Biochemist: What is the target, and where does the binder sit?

Structural biologist: It is a CheY-like receiver domain from Thermoflavifilum. The binder, a nanobody, sits against helices, a strand and loops near its C-terminus. All structures and outcomes here are computed, not measured.

Biochemist: The target sequence is: MNAIAKYHLIMIVDDNYIDRYVAESCLKKLQVCEQVVSVESGQEALQYLQSHESSPESVPDIILLDIRMPGMDGFEFLDAFSKLSASIREHCEIVMLSSTIDPYDLDRIKQHEIVKRFLSKPFSKDAALSL

The starting nanobody, numbered sequentially rather than by an antibody scheme, is: QVQLVESGGGLVQAGGSLRLSCAASGSIASVLYAGWYRQAPGKQRELVAAIDSDGTLKYADSVKGRFTISRDNAKNTVYLQMNSLKPGDTAVYYCNLDDIEGVMIGIYWGQGTQVTVSS

In silico complex, binder last:
């Protein structure tokens, strides 16, 4: 009997090709979600969210957000995300990703109460199943 | 899913004391970190006091010697004893618990309890 995926759409925001590939592969293999959208930057992620504001099926259930990215980093993305419409902010759960679990990053994440969960990279099968 | 309920806030005169309590319930795997943060209007939420999983205590410089954090593991409850209160301590106080299960850290917050210190 086929299981229904827990999520419809998960977005991956990470500038690193290998990290995006690993995360997408884990999510697809374990059938955690029906669709994955991956983008290379915070700017691309914001553009996606803004352009799909009126399309509920295209708004991610989960955004896997890398902390360290060139240009707009993960924290700068969170600031911009907080200004988006309530329909997006209340639908999307942001899960932060970092190469290391750093006390300073955790303290800074806590300034953004919308972030409820945090993971270390690389994105693993255990991480995918914990979503 | 962890649920946090704060209590013990209120109005108190400068120099007075309050004791905040935070009861944690639900599916708690392994407490990585527990503590208290506060937020005054127009300011960022700031750390007040915390206890790590090994019992190490941390305090903001502004509250050292006046506030004491403690934990009752049997009741999954964290306390903040606040003595020698000052008007600058006026804020909403939030209980925080970081629960770790495998590779995932869950960050949980209570709804907050108001503390108002009058001169």
């Amino acid at each position: 009997m086929n299981a229904i995926a827990k999520y419809h759409l998960i977005m991956i925001v990470d500038d690193n090709y290998i990290d995006r590939y690993v995360a997408e592969s884990c999510l697809k293999k374990l059938q955690v979600c029906e669709q994955v959208v991956s983008v290379e930057s915070g700017q691309e992620a914001l553009q996606y969210l803004q352009s799909h504001e009126s399309s509920p099926e295209s708004v991610p259930d989960i955004i896997l957000l890398d902390i360290r990215m060139p240009g707009m980093d993960g924290f700068e993305f969170l600031d911009a995300f907080s200004k988006l419409s309530a329909s997006i902010r209340e639908h999307c759960e942001i899960v932060m990703l970092s190469s290391t679990i750093d006390p300073y990053d955790l303290d800074r994440i806590k300034q953004h109460e919308i972030v409820k969960r945090f993971l270390s990279k690389p994105f693993s099968k255990d991480a995918a199943l914990s979503l | 899913q962890v649920q946090l309920v704060e209590s013990g806030g209120g109005l108190v005169q400068a120099g007075g004391s309050l004791r905040l309590s935070c009861a944690a319930s639900g599916s708690i795997a392994s407490v990585l970190y527990a503590g208290w943060y506060r937020q005054a209007p127009g300011k960022q939420r700031e750390l007040v006091a915390a206890i790590d999983s090994d019992g190490t205590l941390k305090y903001a410089d502004s509250v050292k010697g006046r506030f004491t954090i403690s934990r009752d593991n049997a009741k999954n409850t964290v306390y903040l004893q606040m003595n020698s209160l000052k008007p600058g301590d006026t804020a909403v106080y939030y209980c925080n618990l970081d629960d770790i299960e495998g590779v995932m850290i869950g960050i949980y917050w209570g709804q907050g309890t108001q503390v108002t210190v009058s001169s």

Binder Ile105, in CDR3, packs against target Ile101 and Phe118, with a backbone hydrogen bond to the latter. Does leucine in place of Ile105 make a better or worse binder?

Structural biologist: A far worse one, by prediction. No reliable pose emerges. Leucine is equally hydrophobic, so shape probably matters: isoleucine's beta-branching suits the extended backbone that pairs with a strand.

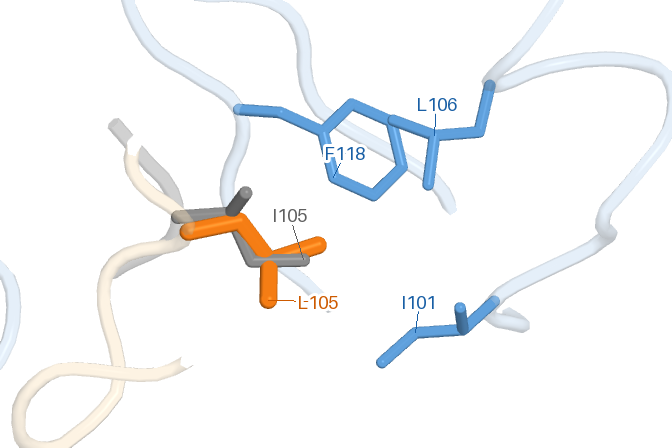
Leucine in place of Ile105 near target Ile101, Leu106 and Phe118, with the old side chain gray, the new orange and target residues blue. Here and below, any dashes link polar atoms that lie close in one sampled model; a bond that most other predictions lack is treated as absent in the text.

Biochemist: Met104, also in CDR3, lies against target Arg117, Leu119, Ser130 and Leu131. Would glutamine in place of Met104 be preferred?

Structural biologist: No, the working design is predicted to bind better. Glutamine keeps Arg117 and Leu119 and hydrogen-bonds to Ser130, but loses Leu131, while binder Val103 loses target Leu119. An amide probably fits this largely greasy patch less well than flexible methionine.

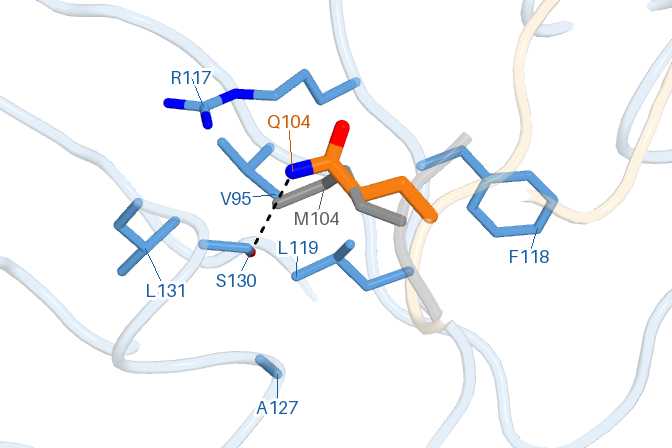
Glutamine in place of Met104, with target Arg117, Leu119, Ser130 and Leu131.

Biochemist: Consider tryptophan in place of Ile105, the residue against target Ile101 and Phe118. Does it raise, lower or preserve binding?

Structural biologist: It sharply lowers predicted binding, and the pose is again uncertain. With leucine also failing, this position seems to need isoleucine's particular shape.

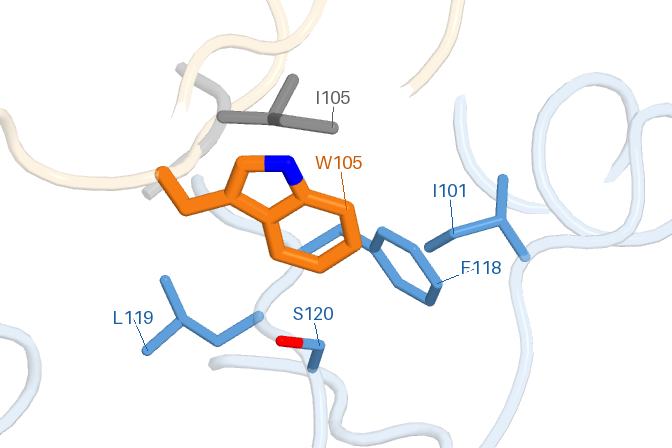
Tryptophan in place of Ile105, with target Ile101, Phe118, Leu119 and Ser120.

Biochemist: CDR3's Val103 rests on target Leu119, Asp126 and Ala127. Is the candidate with threonine in place of Val103 better or worse?

Structural biologist: Neither; predicted binding stays comparable. Threonine only grazes that area, and binder Met104 loses target Ser130, while binder Tyr33 gains target Leu106. Valine's packing appears dispensable, but the working design keeps it.

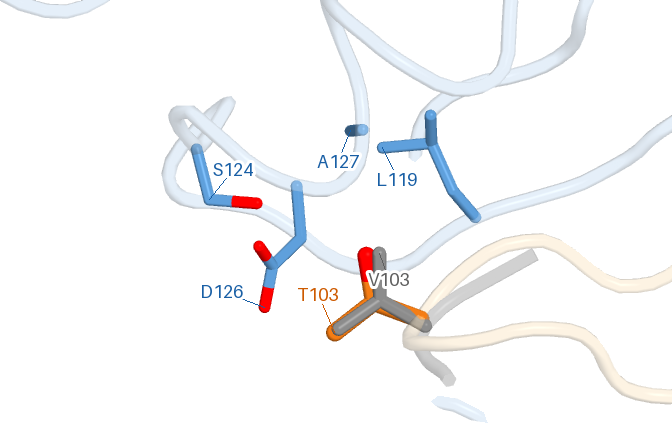
Threonine in place of Val103, with target Leu119, Ser124, Asp126 and Ala127.

Biochemist: Asn96, in CDR3, packs against target Lys110 and hydrogen-bonds to it. Would phenylalanine in place of Asn96 be favored?

Structural biologist: No, the working design is expected to bind far better. The candidate has no dependable pose. The ring cannot supply that hydrogen bond and may crowd the lysine.

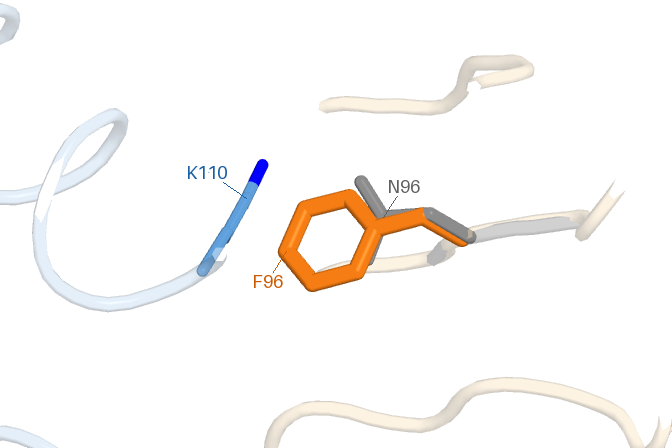
Phenylalanine in place of Asn96, laid onto the earlier design's pose beside target Lys110.

Biochemist: CDR3's Gly106 just brushes target Lys116 and Arg117. What does threonine in place of Gly106 do to binding?

Structural biologist: It raises predicted binding, and this becomes the working design. Threonine packs against Arg117, and binder Tyr33 meets target Leu106. Besides adding contact, a beta-branched residue probably steadies the extended backbone where glycine leaves it loose.

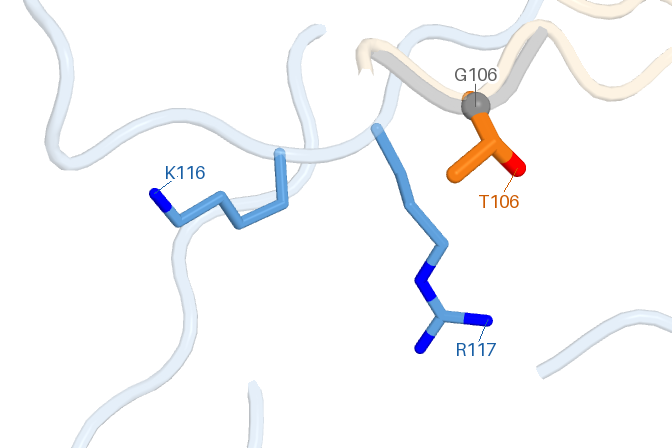
Threonine in place of Gly106, with target Lys116 and Arg117.

Biochemist: Asp98, in CDR3, forms a salt bridge with target Lys110. Does asparagine in place of Asp98 give a better or worse binder?

Structural biologist: A much worse one, as modelled. Asparagine hardly reaches the lysine, and binder Tyr33 and Ile107 both lose target Leu106. Binder Tyr37 gains a hydrogen bond to Lys110, which apparently cannot compensate. Since the side chains are similar in size, the lost charge is the likely cause.

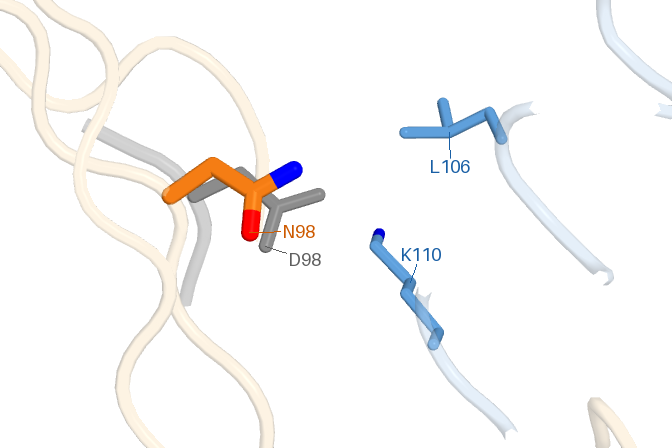
Asparagine in place of Asp98, with target Leu106 and Lys110.

Biochemist: Thr56, in CDR2, has no consistent contact with the target. Would aspartate in place of Thr56 be preferred?

Structural biologist: No, neither is predicted to bind better. Aspartate also finds no lasting partner, so its charge probably has little to act on. Thr56 stays.

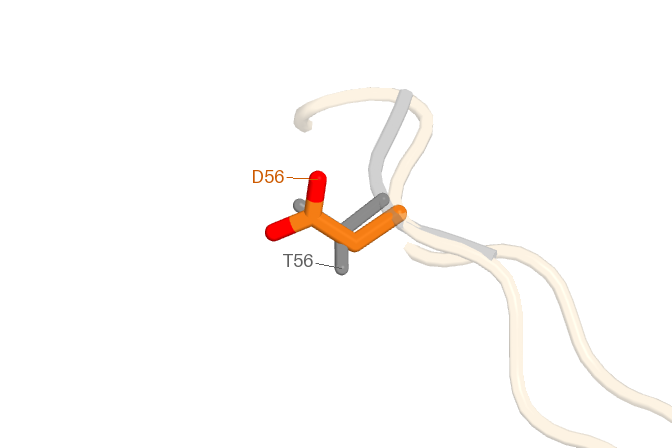
Aspartate in place of Thr56, with no target residue close enough to draw.

Biochemist: CDR1's Tyr33 now leans on target Leu106. Does serine in place of Tyr33 raise, lower or preserve binding?

Structural biologist: It preserves predicted binding. Serine gives up Leu106 and merely skims target Lys110, suggesting that the ring's contact contributes little. The mutation is not carried forward.

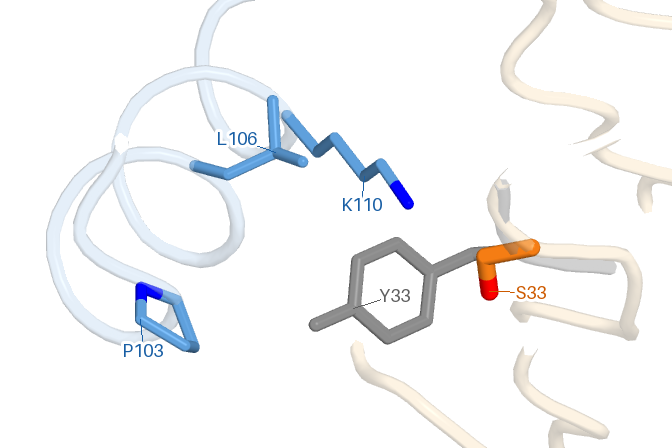
Serine in place of Tyr33, with target Pro103, Leu106 and Lys110.

Biochemist: Back to the binder's valine against target Leu119, Asp126 and Ala127. Is leucine in place of Val103 better or worse?

Structural biologist: Neither, by prediction. Leucine trades those contacts for target Ser120. Together with the threonine result, that suggests a tolerant position. Valine remains.

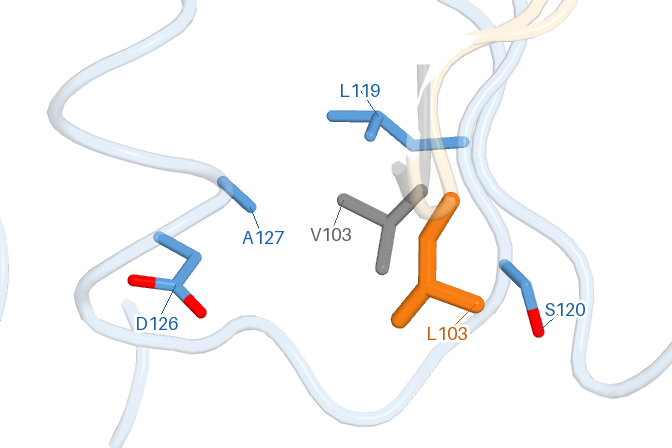
Leucine in place of Val103, with target Leu119, Ser120, Asp126 and Ala127.

Biochemist: CDR3's Ile107 touches target Leu106, Lys110 and Lys116, and forms a backbone hydrogen bond with Lys116. Would phenylalanine in place of Ile107 be favored?

Structural biologist: Yes, it is predicted to bind better, and it joins Thr106 in the working design. Phenylalanine keeps those interactions and adds target Ile109, Val115, Arg117 and Phe118, while binder Asp98 now also packs against Lys110. The ring likely fills a hydrophobic hollow between helix and strand that isoleucine only partly occupies.

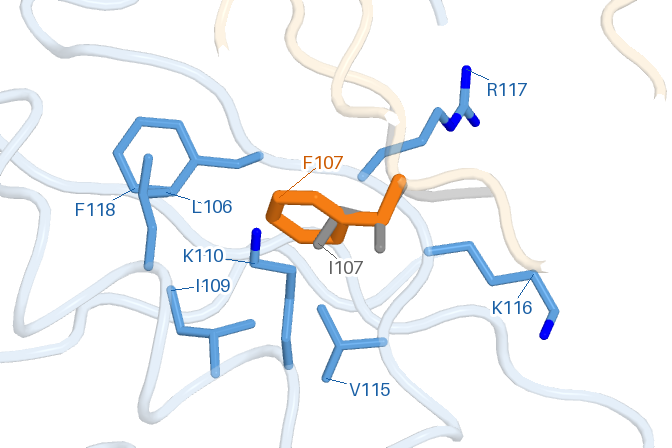
Phenylalanine in place of Ile107, with target Leu106, Ile109, Lys110, Val115 and Phe118.

Biochemist: Consider methionine in place of Ala34, a CDR1 residue with no regular target contact. What happens to binding?

Structural biologist: Predicted binding is about the same. Methionine also stays clear of the target, which may explain why. A backbone hydrogen bond appears between binder Val103 and target Ser120, without evident benefit. Alanine is retained.

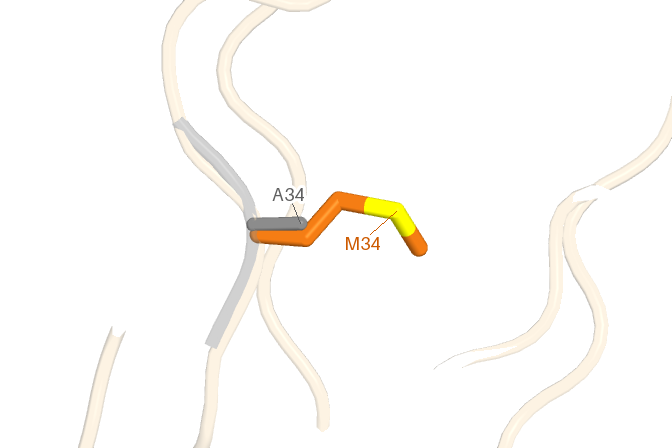
Methionine in place of Ala34, with no target residue near enough to show.

Biochemist: Gly102, in CDR3, makes no stable target contact either. Is leucine in place of Gly102 better or worse?

Structural biologist: Worse, by prediction, so glycine stays. Leucine only glances off target Asp126 and Ser130, and the contacts don't explain the drop. Perhaps the loop needs glycine's flexibility to turn.

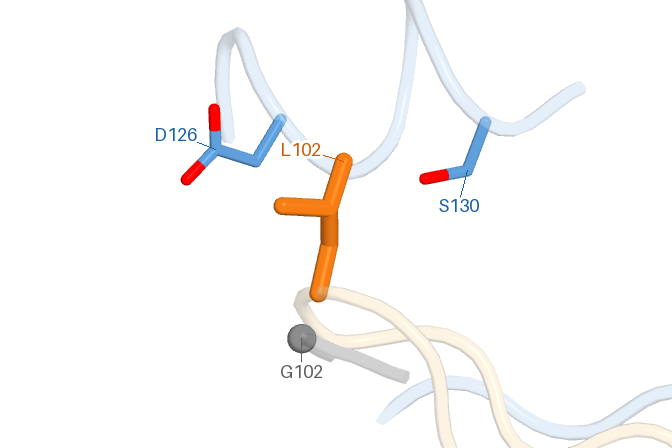
Leucine in place of Gly102, with target Asp126 and Ser130.

Biochemist: Binder Phe107 now sits among target Leu106, Ile109, Lys110 and Val115 through Phe118. Would valine in place of Phe107 be preferred?

Structural biologist: No, the working design is predicted to bind far better. Valine keeps the backbone hydrogen bond but packs only against Lys110 and Lys116. Valine, isoleucine and phenylalanine suggest that filling this hollow matters more than beta-branching here.

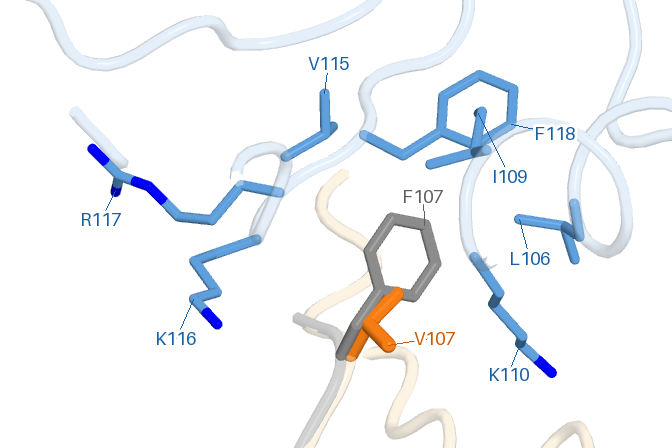
Valine in place of Phe107, with target Leu106, Ile109, Lys110, Lys116 and Phe118.

Biochemist: Consider phenylalanine in place of Met104, which contacts target Arg117, Leu119, Ser130 and Leu131. Does it raise, lower or preserve binding?

Structural biologist: It lowers predicted binding and is set aside. The ring keeps those partners and adds target Val95 and Ala127, so contacts alone don't account for it. Given glutamine's result too, the patch may need a side chain that is both nonpolar and pliable.

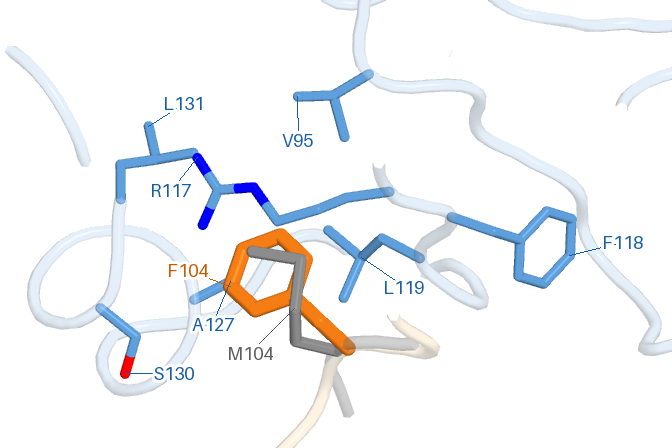
Phenylalanine in place of Met104, with target Val95, Arg117, Leu119, Ala127, Ser130 and Leu131.

Biochemist: Which design is best overall?

Structural biologist: The one with threonine in place of Gly106 and phenylalanine in place of Ile107. It is predicted to bind far better than the start, with a confidently modelled interface.

Its sequence is: QVQLVESGGGLVQAGGSLRLSCAASGSIASVLYAGWYRQAPGKQRELVAAIDSDGTLKYADSVKGRFTISRDNAKNTVYLQMNSLKPGDTAVYYCNLDDIEGVMITFYWGQGTQVTVSS

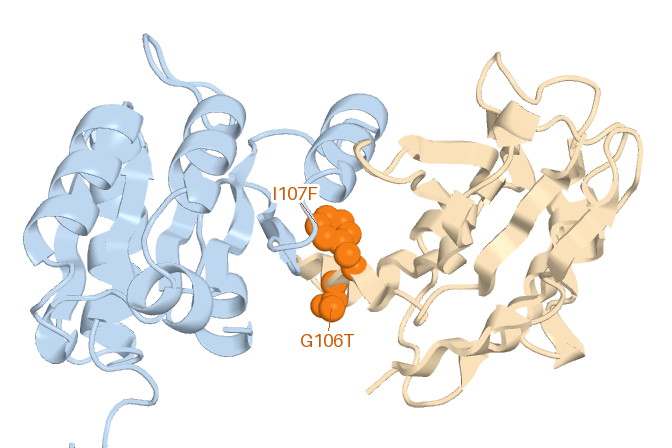
The final complex, with the target pale blue, the binder pale orange and the side chains that differ from the start as orange spheres.

Biochemist: So what does this target want from a binder?

Structural biologist: The predictions favor a CDR3 that pairs its backbone with target Lys116 and Phe118 and presents well-fitted side chains. That means flexible, nonpolar methionine at binder position 104, isoleucine at 105, threonine rather than glycine at 106, and a large aromatic ring at 107 between the target's helix and strand.

They also favor polar partners for target Lys110: a hydrogen bond from binder Asn96 and a negative charge from Asp98. In the final model, framework Tyr37 and Trp109 flank that lysine, and Arg45 forms a salt bridge with target Glu113, though no candidate tests them.

Binder positions 33, 34, 56 and 103 tolerate the mutations tried. The predictions argue against neutralizing Asp98, putting a bulky ring at 96, shrinking 107, or replacing Gly102, Met104 or Ile105, even with hydrophobic residues.